A binder for this site on an archaeal TIGR00725 family protein faced a problem of mixed chemistry. It had to cover largely nonpolar helices while accommodating the charged side chains and backbone groups of the neighboring loops.

The target sequence was: MRKLQISVIGYNKDCTENARKVAYEVGKEIAKAEAVLVCGGLGGVMESACRGAKENGGTTVGIIPQEEFSYANQYCDIVVCTGIGYARDFIVASSGDGIIAVGGGVGTLIELGVGYMTKKIIVAMAGSGGVADMYGGKFLDERKRAQIVIAKDAKEAVQVILEKYHNWQKHQ

The starting design, a 66-residue minibinder with three helices, was: RKRTRAERRRAYIRLRAHFFSLAAYVLAKGDAGGGGSEVRNDPDFHAEVAEKLQEIFAQDEPNDLD

Modelled complex:
Amino acid sequence: MRKLQISVIGYNKDCTENARKVAYEVGKEIAKAEAVLVCGGLGGVMESACRGAKENGGTTVGIIPQEEFSYANQYCDIVVCTGIGYARDFIVASSGDGIIAVGGGVGTLIELGVGYMTKKIIVAMAGSGGVADMYGGKFLDERKRAQIVIAKDAKEAVQVILEKYHNWQKHQ
Amino acid sequence: RKRTRAERRRAYIRLRAHFFSLAAYVLAKGDAGGGGSEVRNDPDFHAEVAEKLQEIFAQDEPNDLD
């Protein structure tokens, strides 16, 4: 059976210092949970989360929009060169058993949308800024498909995903 | 009436096409650097993208695509 995969989404180049710190801790907790970190493979939140995971013994997958490995941040163990540009966001959000959002702008909003429409467990890091703070605790439309969970720290965020995944396995 | 597997797959393919179209729109209208990896991130564009997402959310539900 494949390992649990957790997608981390958030700021790229406009990443705040606080979001970098939060992302690092998210990556660390993913590694401690023995889950695989999946992300867009570039900078900002993606890079800090990959660093946190890698420095704590975790495995990282960077799914980049470009055709060449050199675009990926230095902390990606596995790089997937999609060459499909912004459409790669669909792959990032779909490739998690759960999604953790750290801050983020319009690109992150699109990834939230993908996760929401495919009923992923989505956790927003409280106080991380951007779309994570804007949409944490909310449903994205009137159909109320899935409530975006708020987590106060990285340990809580990963635990929420682990608990939902464990409950699914118990029904096997 | 439950959908067939083929009908669910077609609904999923349409959903994916909508997200790909939104990605292309963001590239065309939201690219701050003209072909770079940066996305315009002001409140007006955010609201515009959020509105377009509501149109996507009106599509077939993803739980029909298991």

All structures and binding outcomes here came from computation, and none was measured. Each step made one or two replacements in the best binder so far, called the template.

Step 1 was N41D+H46F. The binder's Asn41, in helix 2, had hydrogen-bonded to the backbone of target Val106, while its His46, in helix 3, lay against target Leu109, Met134 and Tyr135 and hydrogen-bonded to that tyrosine. The variant ranked far worse and could not be placed reliably on the target. Both new side chains lacked a hydrogen-bond donor, a possible cause, though their effects were not separated.

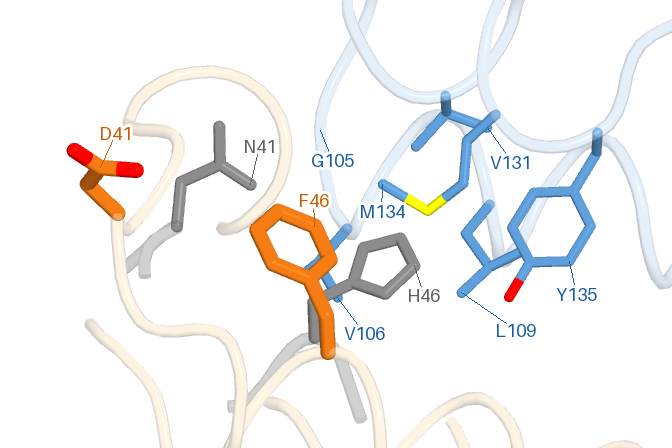
N41D+H46F near target Val106, Leu109, Met134 and Tyr135, with old side chains in gray, new ones in orange and target residues in blue. These views use one predicted model apiece and draw its polar contacts as dashes; the description keeps to bonds found in a majority of the models.

Step 2, H46K, changed only that histidine, with its ring contacts and its bond to target Tyr135. The predicted loss was large, and the binding geometry became uncertain. A flexible, charged lysine probably suited this mostly nonpolar patch poorly.

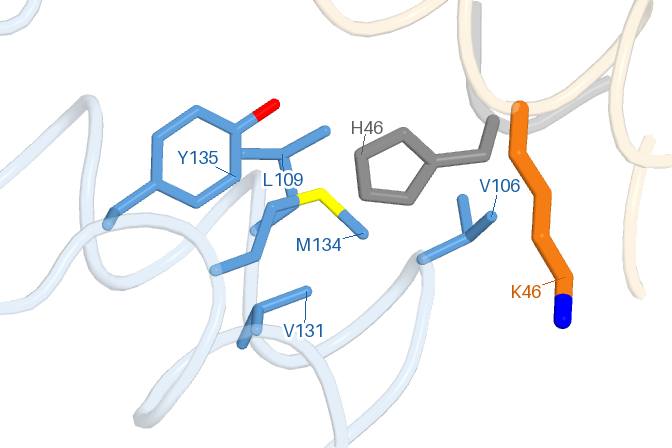
H46K, overlaid on the template's pose, near target Leu109, Met134 and Tyr135.

Step 3, E38L, replaced a helix 2 glutamate that had no consistent partner on the target. Predicted binding was reduced. No dependable model of the complex emerged, and the contacts did not explain the loss.

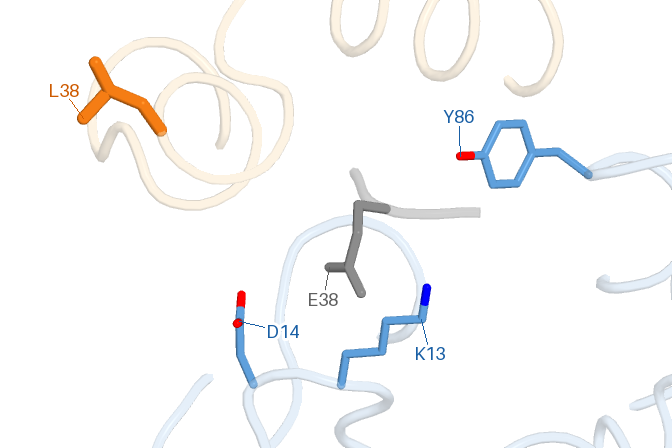
E38L, overlaid on the template's pose, with target Lys13, Asp14 and Tyr86.

In step 4, Q54H+N63H altered a helix 3 glutamine that hydrogen-bonded to the backbone of target Leu140 and a loop asparagine that rested against target Lys119. The pair was predicted to be harmful, and the new contacts were uncertain. Histidine may not have matched glutamine's reach to the backbone, but either replacement could have been responsible.

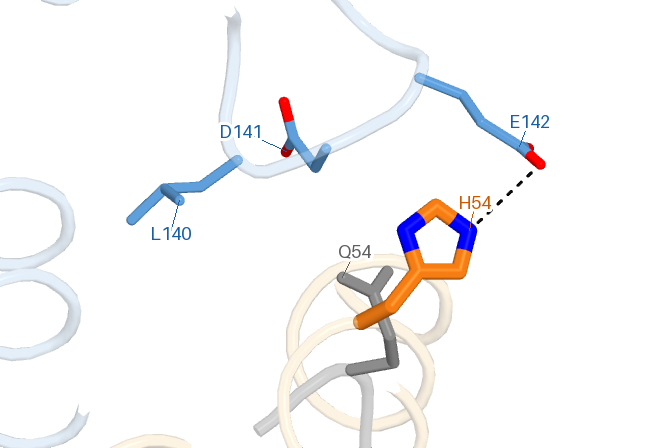
Q54H beside target Leu140, Asp141 and Glu142.

Step 5, E61V, changed a residue in the binder's C-terminal loop that grazed target Arg143 and Arg145. This variant ranked worse, with no trustworthy placement. Removing a negative charge near two arginines may have cost electrostatic attraction, which needs no close contact.

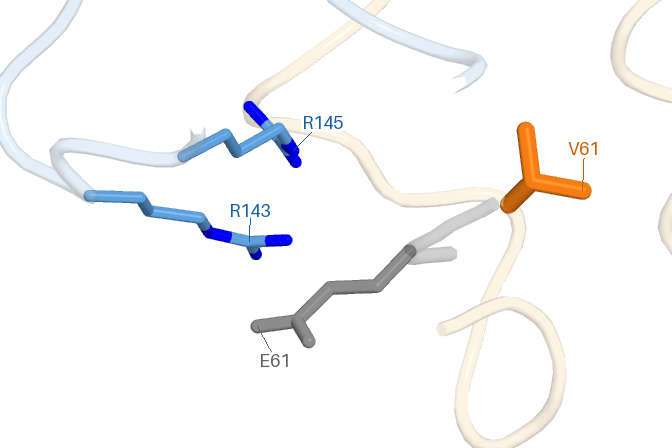
E61V, superimposed on the template's pose, near target Arg143 and Arg145.

Step 6, G36Y+D60M, involved two binder loop residues that only brushed the target, Gly36 at target Tyr86 and Asp60 at target Met117. The combination was expected to hurt, and it left the binder's position unclear. Losing glycine's backbone freedom or aspartate's charge could have mattered.

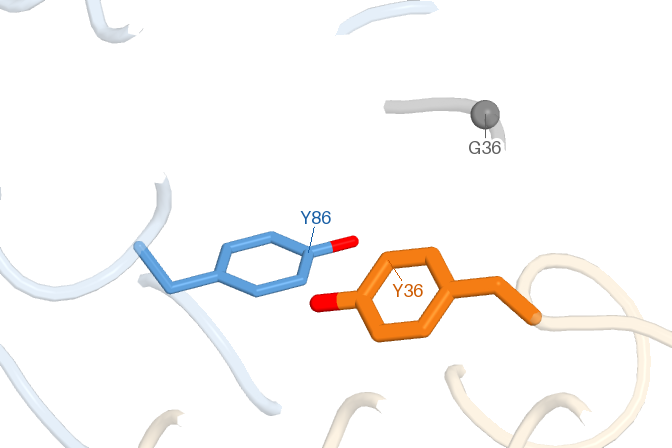
G36Y, superimposed on the template's pose, beside target Tyr86.

Step 7, E38Y+E61D, returned to two binder glutamates, the first without a regular partner and the second at the fringe of target Arg143 and Arg145. Predicted binding was essentially unchanged, so the template stayed. The binder's Tyr38 found no lasting contact, while its Asp61 met target Met117 and formed a salt bridge with target Arg145. Set beside E61V, this suggested that keeping the negative charge was useful.

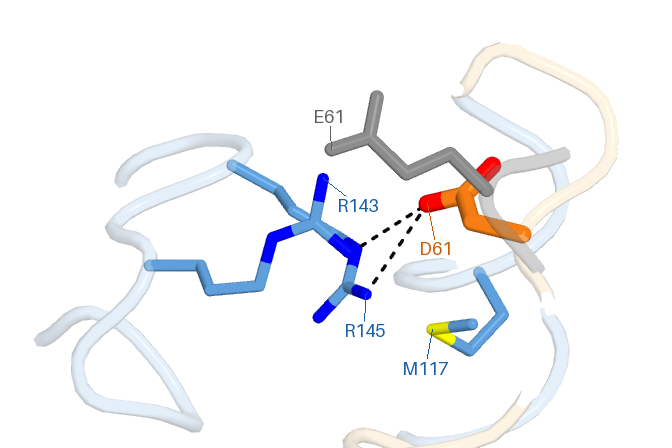
E61D with target Met117, Arg143 and Arg145.

Step 8 made L53S+F57Y in helix 3. The leucine had touched target Leu109. The phenylalanine had sat among target Gly113, Tyr116, Met117, Leu140 and Asp141, with its backbone hydrogen-bonded to target Arg145. A large predicted loss followed, without a reliable arrangement of the two chains. Both replacements brought hydroxyl groups into largely nonpolar surroundings, where shedding water was probably costly.

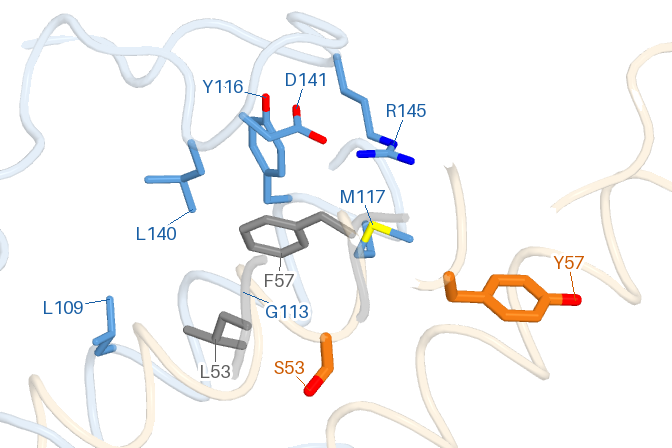
L53S+F57Y, overlaid on the template's pose, among target Leu109, Gly113, Tyr116, Met117 and Leu140.

Step 9 was Y12V+Q59W. In helix 1, the binder's Tyr12 had leaned on target Phe90, and in helix 3 the backbone of its Gln59 had hydrogen-bonded to target Arg143. The design ranked worse, and its contacts could not be assigned with confidence. Either the lost aromatic contact or the bulk of tryptophan might have been the cause.

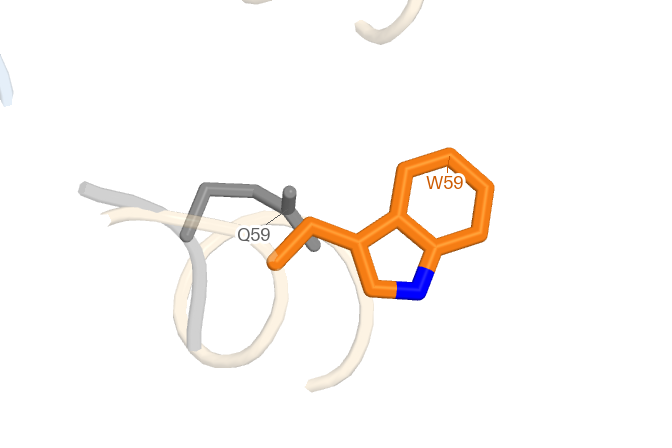
Q59W, with no target residue near enough to be drawn.

Step 10, L27Q, replaced a helix 1 leucine that lay against target Tyr86. Predicted binding was improved, and this variant became the template. The glutamine kept the contact and added a hydrogen bond to the backbone of the same tyrosine. Its methylene groups probably preserved the packing while its amide reached a polar group that leucine could not satisfy.

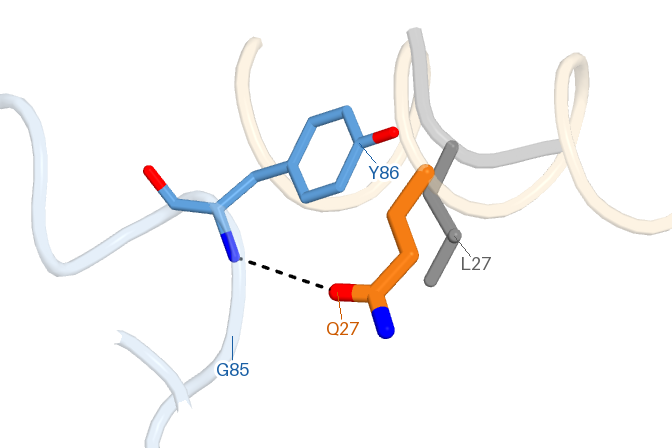
L27Q beside target Gly85 and Tyr86.

In step 11, F19L+F20M exchanged two rings in helix 1. The first had contacted target Phe90, Gly113, Val114 and Met117, and the second target Ala87 and Phe90. The pair was predicted to be harmless but was not carried forward. Both new side chains kept the same partners, suggesting that nonpolar bulk mattered more here than aromaticity. Nearby contacts shifted: the binder's Tyr12 moved from target Phe90 to Met117, and its Gln27 lost the bond to the target backbone.

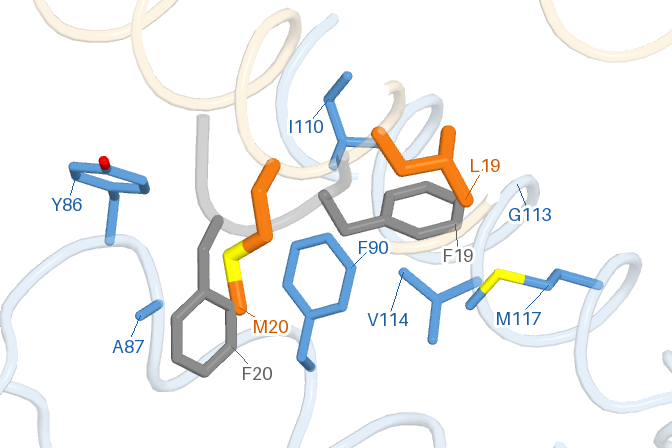
F19L+F20M with target Ala87, Phe90, Gly113, Val114 and Met117.

Step 12 made E38Y alone, at the helix 2 position that lacked a stable contact. It ranked about level with the template and was set aside. Tyrosine did not engage the target either, leaving unexplained why it was tolerated when leucine was not.

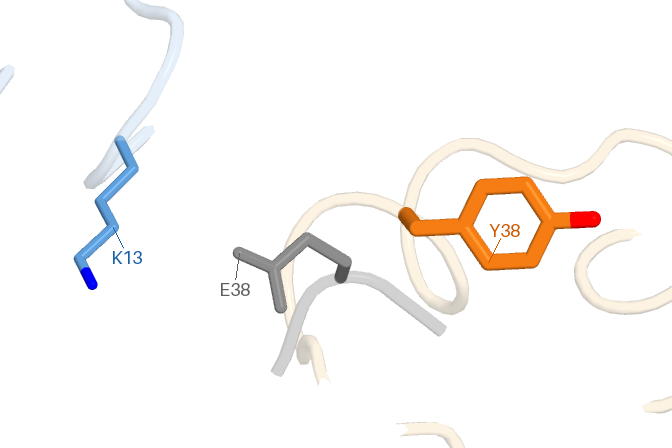
E38Y near target Lys13.

Step 13 was R40E+H46I. In the current template, the binder's Arg40, in helix 2, hydrogen-bonded to target Tyr86 and touched both it and target Val106, while the binder's His46 touched only that valine. The pair was predicted to be helpful and entered the template.

The glutamate kept the bond to target Tyr86, lay against target Gly105 and Val106, and hydrogen-bonded to the target backbone at Val106 and Gly107. Its own backbone also bonded to that of the valine. The isoleucine nestled among target Gly105, Val106, Val131 and Met134. Elsewhere, the binder's Ser37 and Val49 gained contacts with target Lys13 and Leu109, respectively, and its Asn41 lost a bond to target Asp14. A carboxylate plausibly suited the backbone amides at the start of a target helix, and isoleucine may have fitted the nonpolar patch better than charged lysine or bulkier phenylalanine. Neither replacement could be credited alone.

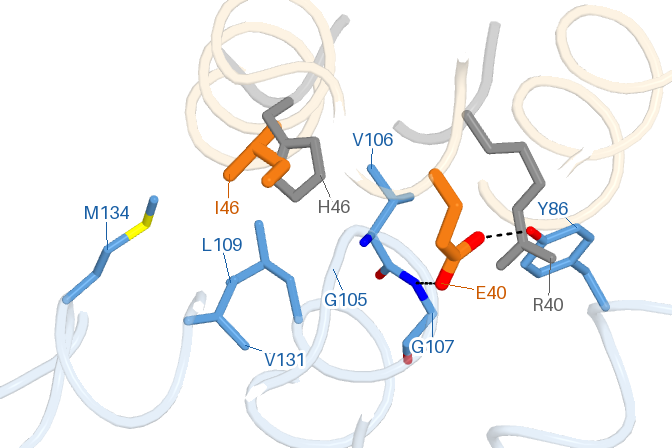
R40E+H46I among target Tyr86, Gly105, Val106, Gly107, Val131 and Met134.

Step 14 was G30V+D60F. The glycine, in helix 1, had made no persistent contact. The loop aspartate had touched target Met117, formed a salt bridge with target Arg145 and bonded through its backbone to target Arg143. The result was a predicted gain, and both replacements were kept.

The valine reached target Tyr86. The phenylalanine gave up the salt bridge but lay on target Met117, with its backbone bonded to both arginines. The backbone of the binder's Pro62 gained a bond to target Lys119, while its Glu40 lost the side-chain bonds to the target backbone. Added nonpolar contact may have outweighed the polar losses, though each replacement's share remained unknown.

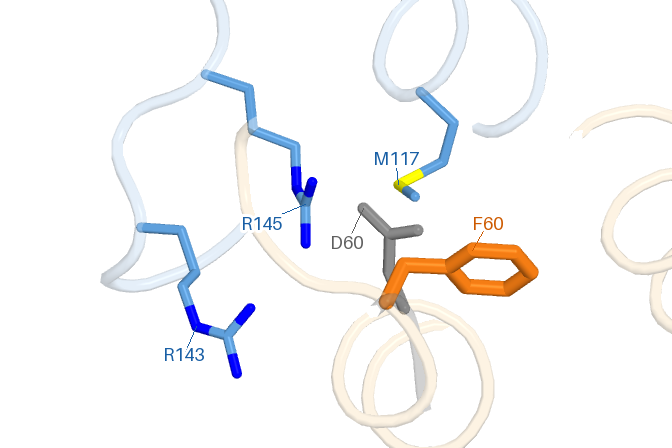
D60F with target Met117, Arg143 and Arg145.

Step 15, Y12R+F57I, replaced a tyrosine that now touched target Phe90 and Thr118, along with the phenylalanine lodged between target Gly113, Tyr116, Met117, Leu140 and Asp141. Predicted binding was about the same, and the template was retained. The arginine made no consistent contact, whereas the isoleucine kept all of its predecessor's partners except target Gly113. Apparently neither ring was essential, and a branched hydrocarbon could serve at binder position 57.

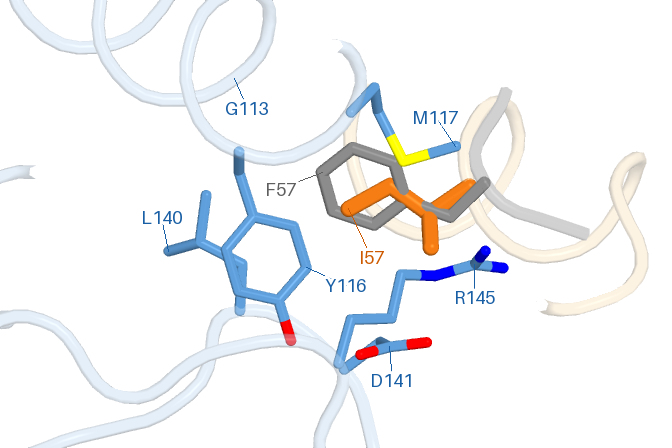
F57I among target Gly113, Tyr116, Met117, Leu140, Asp141 and Arg145.

In step 16, A23V+L53A enlarged a helix 1 alanine that faced target Tyr86 and Ala87 and shortened a helix 3 leucine that touched target Leu109 and Gly113. The variant ranked worse and was dropped. The valine met target Tyr86 and Ile110, the new alanine had no stable partner, and the binder's Val30 and Glu40 no longer rested against target Tyr86. Losing leucine's reach would fit both this result and step 8, but crowding by the valine was also possible.

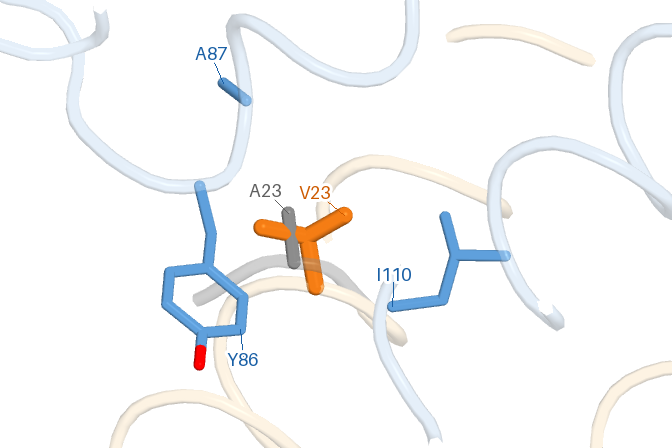
A23V beside target Tyr86, Ala87 and Ile110.

The best design overall was therefore the template from step 14, carrying L27Q+G30V+R40E+H46I+D60F. It ranked far better than the start, and its interface was predicted with confidence.

Its sequence was: RKRTRAERRRAYIRLRAHFFSLAAYVQAKVDAGGGGSEVENDPDFIAEVAEKLQEIFAQFEPNDLD

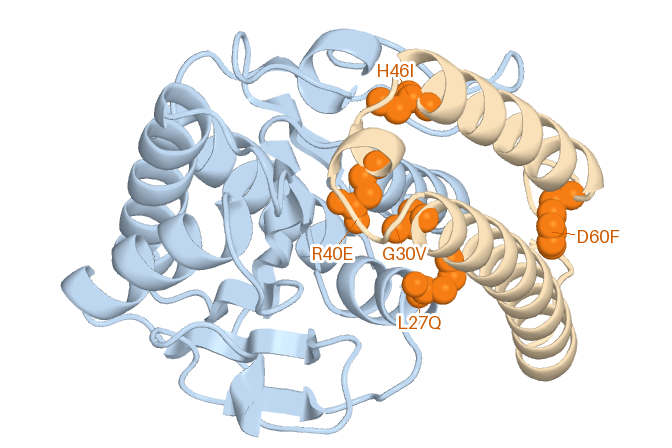
The final complex, with the target in pale blue, the binder in pale orange and side chains that differ from the start as orange spheres.

Taken together, the predictions favored a nonpolar center built from two binder helices. On helix 1, positions 15, 19 and 20 covered the region around target Phe90 and Met117, with aromatic or flexible nonpolar side chains accepted at the latter two. On helix 3, Phe45, Ile46, Val49 and Leu53 covered the region around target Val106 and Leu109, and binder position 57 took phenylalanine or isoleucine. Around target Tyr86, the preferred binder combined a small Ala23 and a nonpolar Val30 with hydrogen bonds from Gln27 and Glu40, although only the glutamine's predicted benefit was isolated. Near target Arg143 and Arg145, it offered backbone hydrogen bonds from Phe57 and Phe60 and an acidic residue at position 61.

The predictions argued against lysine at binder position 46, valine at 61 and, for unclear reasons, leucine at 38. With less certainty, because the replacements came in pairs, they also disfavored shortening the binder's Leu53, enlarging its Ala23, adding a hydroxyl to its Phe57 or disturbing the bond from its Gln54 to the target backbone.